A leucine on one helix, flanked by a valine, an isoleucine and several charged side chains, marked the site where a nanobody was modelled against a DUF309 domain-containing protein from Ignavibacteria. The structures and binding effects described here were all predicted by computation, not measured.

Target: MNFQDELLKGVALFNDHEFFQAHDVFEDIWMECKNEEKLFFQGMVQISVGCFHAISGNMRGANSQLEKGIEKLKKFSPLHRKIDLKSLIIDINVLSLEVKKQINDKVGIGYESFPKIKLNLS

Starting nanobody: QVQLQESGGGLVQAGGSLRLSCAASGSTFNILLMGWYRQAPGKLRELVAAISSDGSTKYADSVKGRFTISRDNAKNTVYLQMNSLKAEDTAVYYCNAGKKEDGTLNAYWGQGTQVTVSS

Co-folded model of the target and the binder:
Amino acid sequence: MNFQDELLKGVALFNDHEFFQAHDVFEDIWMECKNEEKLFFQGMVQISVGCFHAISGNMRGANSQLEKGIEKLKKFSPLHRKIDLKSLIIDINVLSLEVKKQINDKVGIGYESFPKIKLNLS
Amino acid sequence: QVQLQESGGGLVQAGGSLRLSCAASGSTFNILLMGWYRQAPGKLRELVAAISSDGSTKYADSVKGRFTISRDNAKNTVYLQMNSLKAEDTAVYYCNAGKKEDGTLNAYWGQGTQVTVSS
Repeated sequence: MNFQDELLKGVALFNDHEFFQAHDVFEDIWMECKNEEKLFFQGMVQISVGCFHAISGNMRGANSQLEKGIEKLKKFSPLHRKIDLKSLIIDINVLSLEVKKQINDKVGIGYESFPKIKLNLS
Repeated sequence: QVQLQESGGGLVQAGGSLRLSCAASGSTFNILLMGWYRQAPGKLRELVAAISSDGSTKYADSVKGRFTISRDNAKNTVYLQMNSLKAEDTAVYYCNAGKKEDGTLNAYWGQGTQVTVSS
């Protein structure tokens, strides 16, 4: 089953910081896909939920989801379904460090610290 | 525990260059991510650049093409080459390291070094 159009919809939402809607799209794909693709999309769901919690101020929830998501996504590095996972993993690790600091410091997280999903379109 | 020591800050004219260094010491095993943040008065601390142990990099849009991050894994040292400096680059620059410990990425921060860009 080919979910590439739905994946691109989720990517666009994610990159616009519409993390809740992005997670819905990835979750719909996750429910329909099989085998190793199920692990990949579960990771995408978890990263989206983590980012949603981070932008919403729930830093402990964000931390938990980002850790779970990155462990799944790193198995598909460096490239999967045209997504540059090397780039995404560094972005997630940056946000994870910011989230951990915000648990104590409540300073807010700048948009530069949120991940972007880059597509390898070549 | 990891200790981070920044150096290389100072006063520089607009259009000039500076090179920041940050050396990690102590328990430096499994430092996966090193980077630079900056904070200007009245603003949030923001990412400038980060580099992972495999060489992958991330840059803030405001510094792309002007700043270059590099890393010497043997020395546990990260560098930030800052070219074409602008007044808006004036800030305290903080070194940061992410160390993987028991499945968790733990953050370590330096004391900061002042960069002041004058016209």

Residues are numbered sequentially along each chain, without an antibody scheme. Every change was made to the nanobody and judged against the template, the best design up to that point.

The first step was A50I in CDR2, where the alanine grazed target I90 and V94. It was predicted to be strongly deleterious. No reliable pose emerged, perhaps because a branched side chain needed more room than the helix left.

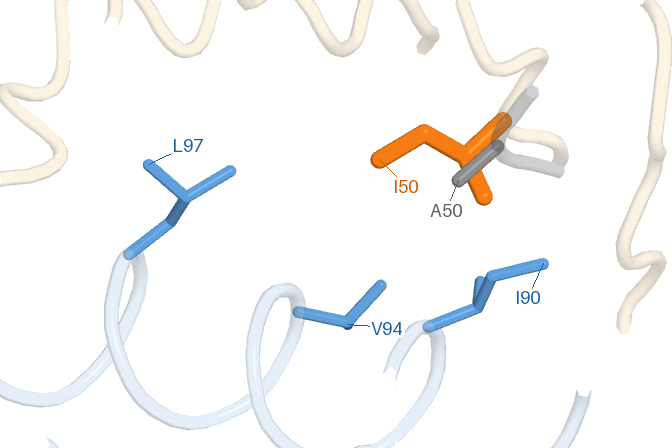
A50I near target I90, V94 and L97, with the old side chain gray, the new one orange and target residues blue. Throughout, dashed lines are the polar contacts of just the one model drawn; some don't hold up in repeat predictions, and the text doesn't count them.

S56A/T104S altered two lightly engaged residues, S56 in CDR2 near target K86 and I90, and T104 in CDR3 near target E67 and K100. The pair ranked better and became the template. A56 settled against K86 and I90, drawing binder S52 and D54 into contact, while S104 hydrogen-bonded to E67. Either change could have been responsible.

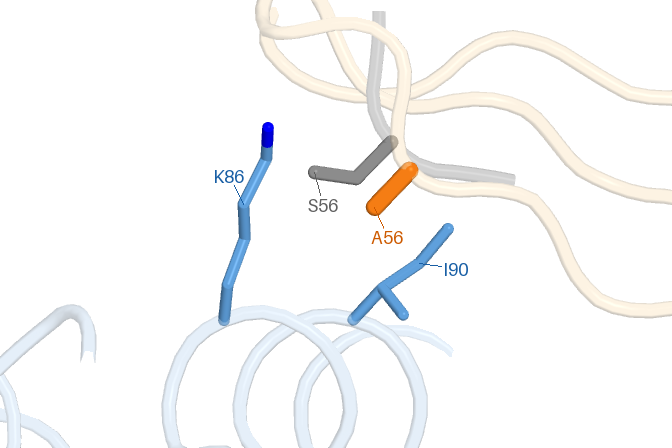
S56A beside target K86 and I90.

A56D/S104G replaced those same residues, with their packing and hydrogen bond. This variant ranked far worse and had no dependable pose. A charge beside target I90 or a looser CDR3 might explain it.

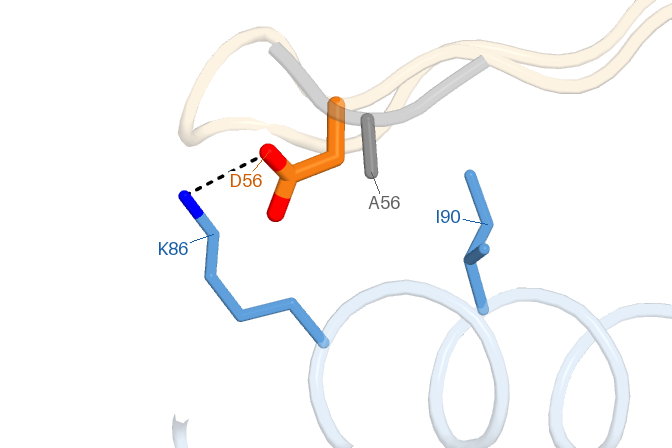
A56D beside target K86 and I90.

Next came N96L/S104N/L105S in CDR3. N96 had skimmed target L97, S104 had bonded to E67, and L105 had rested on N93 and L97 while its backbone bonded to target K100. The combination was predicted to be deleterious. L96 reached L97, but N104 lost the hydrogen bond and S105 kept only its backbone bond. Losing the leucine's packing was a plausible cost.

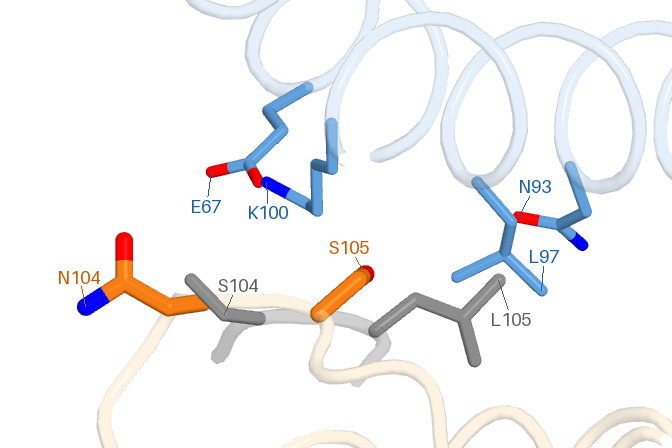
L105S and S104N with target E67, N93, L97 and K100.

N96P/A107Y changed two CDR3 residues at the fringe of target L97. The predicted effect was neutral, so the template stood. P96 contacted L97, and Y107 lay against target S96, L97 and K100, hydrogen-bonding to the backbone of N93 and L97. However, binder L105 lost its packing, so one set of contacts may simply have displaced another.

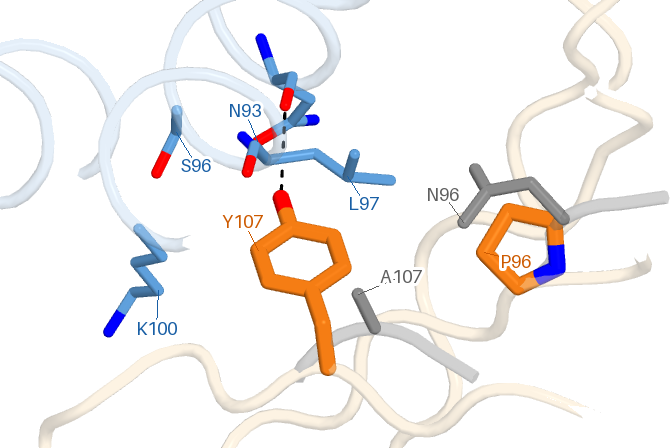
A107Y and N96P with target N93, S96, L97 and K100.

L105Y put an aromatic ring in place of the leucine lying on target N93 and L97. It ranked much worse, without a trustworthy pose. The ring was probably a poor fit for the space the leucine filled.

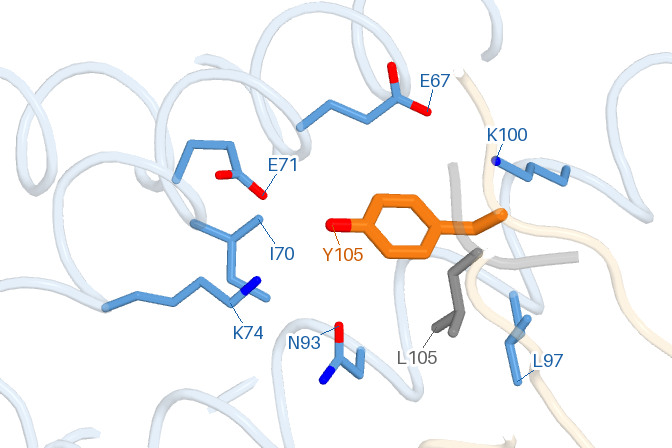
L105Y laid onto the earlier pose, with target residues including N93, L97 and K100.

K58H replaced a CDR2 lysine that lay along target D91 and V94, formed a salt bridge with D91 and bonded to the backbone of E112. The prediction was strongly deleterious, and the pose became uncertain. Histidine, shorter and mostly uncharged, presumably could not supply the same reach or charge.

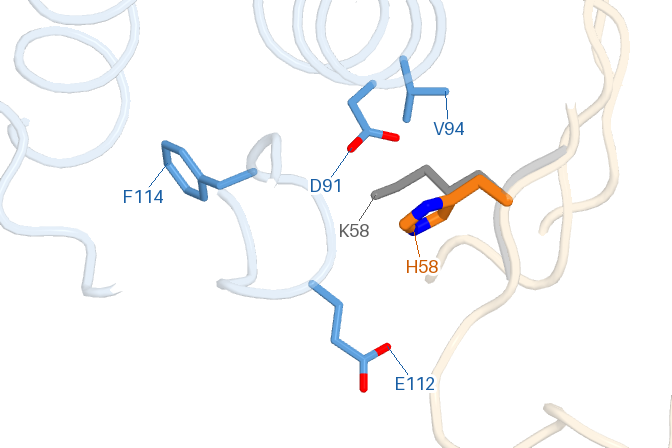
K58H laid onto the earlier pose, with target D91, V94, E112 and F114.

In D54L/L105T/N106L, CDR2's D54 had touched target K86 and bonded to it through the backbone, L105 had covered N93 and L97, and CDR3's N106 had brushed L97 and K100. The trio ranked far worse and gave no reliable complex. Removing L105 was a likely contributor, though it was not isolated here.

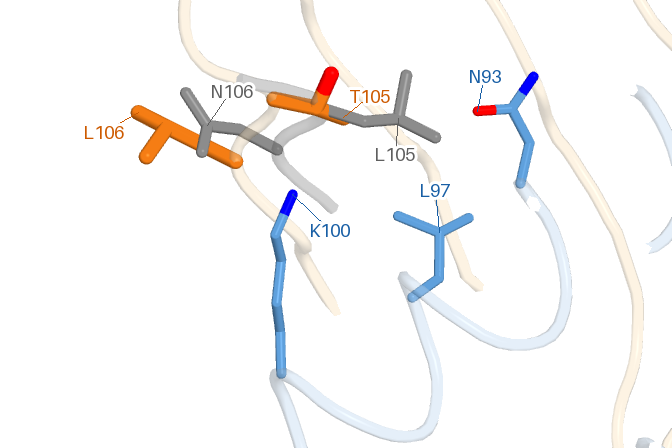
L105T and N106L with target N93, L97 and K100.

L105E exchanged the leucine on target N93 and L97 for an acid. It was predicted to be highly deleterious, leaving no credible pose. Although target K100 was close, a carboxylate likely paid too much for shedding water against L97.

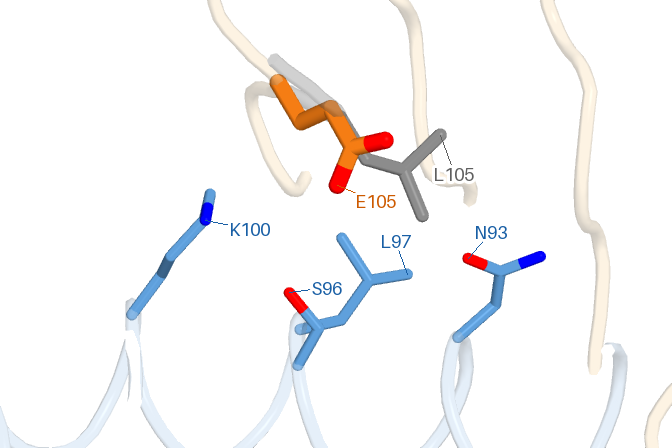
L105E with target N93, S96, L97 and K100.

A56S/K58P/L105K changed the residues contacting target K86 and I90, D91 and V94, and N93 and L97, respectively. The design ranked far below the template and could not be placed with confidence. Losing both the salt bridge and the leucine could account for that, leaving the effect of A56S unknown.

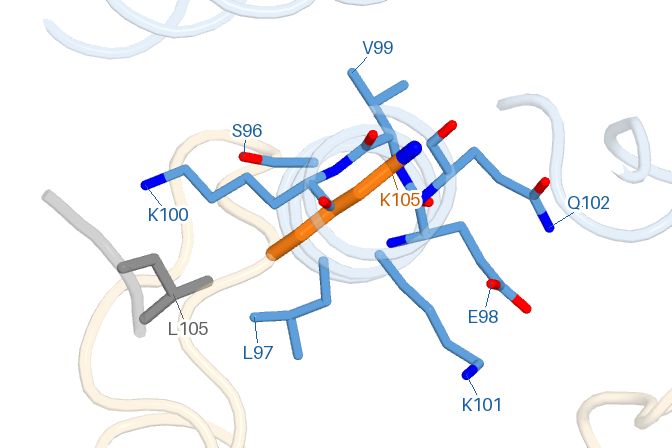
L105K laid onto the earlier pose, with target residues S96 through Q102.

A107P acted on the alanine that only just reached target L97. Predicted to be beneficial, it was carried forward. P107 sat against target L97 and K100, and binder N106 gained a hydrogen bond to K100. The compact ring may have added nonpolar contact and steadied the loop without dislodging L105.

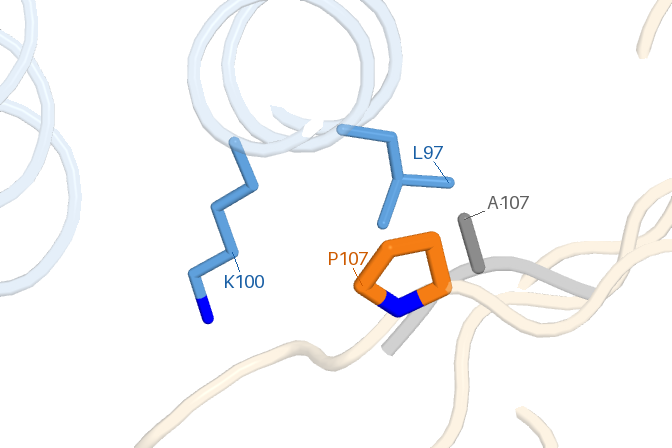
A107P beside target L97 and K100.

L105D placed a short acid where the leucine met target N93 and L97. It ranked far worse, with no convincing pose. As with glutamate, the probable cause was charge on a surface suited to hydrocarbon.

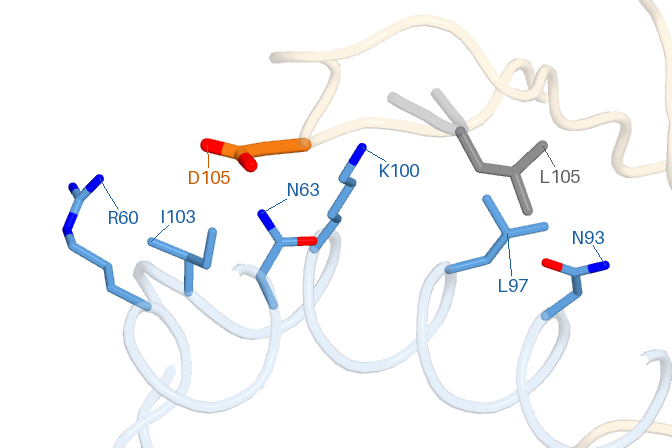
L105D laid onto the earlier pose, with target residues including N93, L97 and K100.

L33I/T57I/K100E spanned all three CDRs. L33 had contacted target I90, N93, V94 and L97, and T57 had grazed I90. Binder K100 had paired with target E71 but sat near the like-charged K74. The set ranked better and became the template. I33 kept only I90, I57 remained peripheral, and E100 formed a salt bridge with K74. Binder K58 gained a bond to the F114 backbone, while Y37 lost target E98. Relieving charge repulsion may have helped, but no change was tested alone.

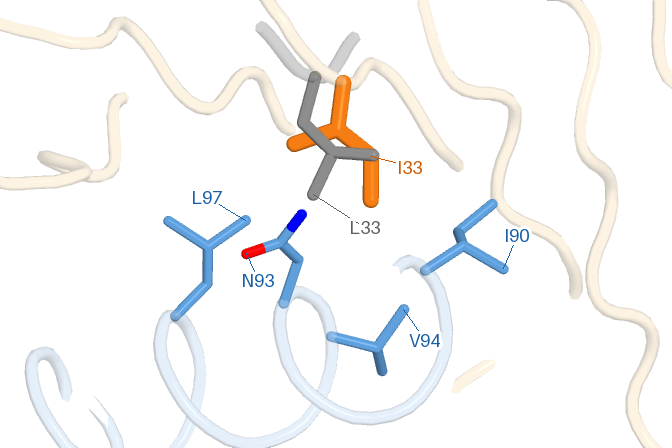
L33I with target I90, N93, V94 and L97.

S104T restored threonine in place of the serine bonded to target E67. It was predicted to be neutral and was not kept. T104 only brushed target E67 and K100, suggesting that the hydrogen bond mattered little in this template.

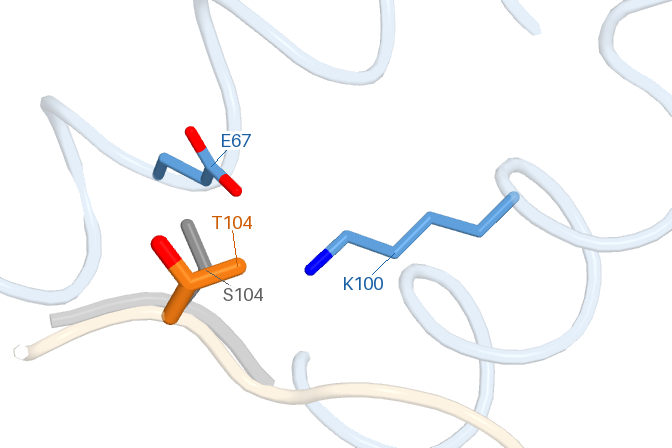
S104T beside target E67 and K100.

F29S/A56S/P107A changed a CDR1 residue with no steady target contact, the alanine on target K86 and I90, and the proline on L97 and K100. Together they were predicted to be beneficial and were adopted. S29 stayed clear of the target, S56 retained I90, and A107 held both of the proline's contacts. Framework residues Y37 and L44 picked up target V94 and G108. These contacts did not clearly explain the gain, but neither A56 nor P107 was evidently essential.

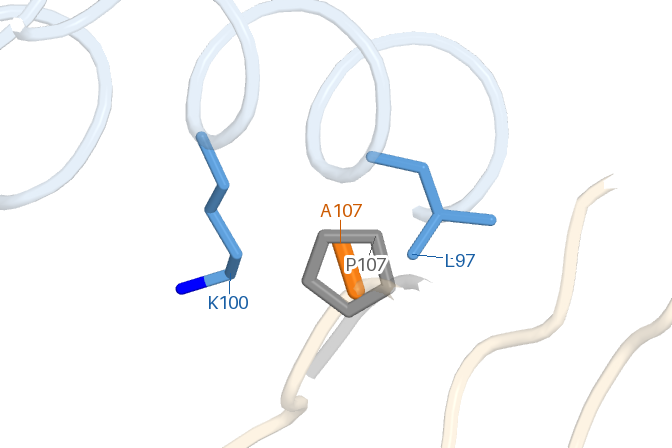
P107A beside target L97 and K100.

That design was the best overall. It carried F29S/L33I/T57I/K100E/T104S, had a confidently modelled interface and ranked far better than the start.

Final nanobody: QVQLQESGGGLVQAGGSLRLSCAASGSTSNILIMGWYRQAPGKLRELVAAISSDGSIKYADSVKGRFTISRDNAKNTVYLQMNSLKAEDTAVYYCNAGKEEDGSLNAYWGQGTQVTVSS

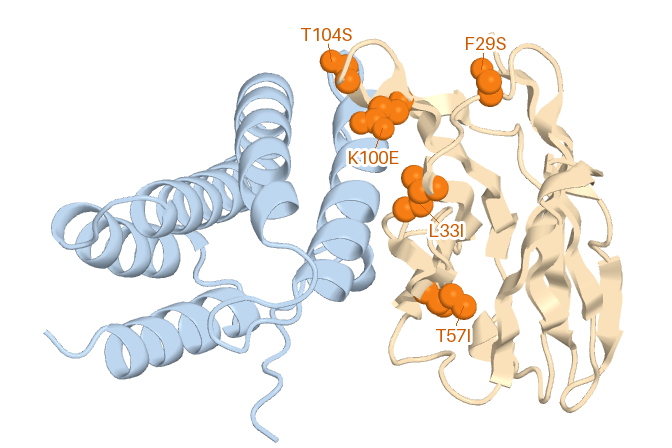
The final complex, with the target pale blue, the nanobody pale orange and side chains differing from the start as orange spheres.

For this target, the predictions favored covering the helical stripe of I90, V94 and L97 with snugly fitting, largely nonpolar side chains. The clearest preferences in the binder were leucine at 105, against target N93 and L97, and lysine at 58, paired with target D91. Binder I33, Y37, L47 and W109 completed that cover, while framework residues 44 to 47 met the target's G108 to S113 stretch.

Position 50 favored alanine over isoleucine, and 107 accommodated alanine or proline. Alanine or serine served at 56, and serine or threonine at 104. Glutamate at binder position 100, facing target K74, appeared in the best designs, although its own contribution was unresolved. The predictions argued against added bulk at 50, histidine at 58, and an acid or tyrosine at 105, where every design lacking the leucine ranked worse.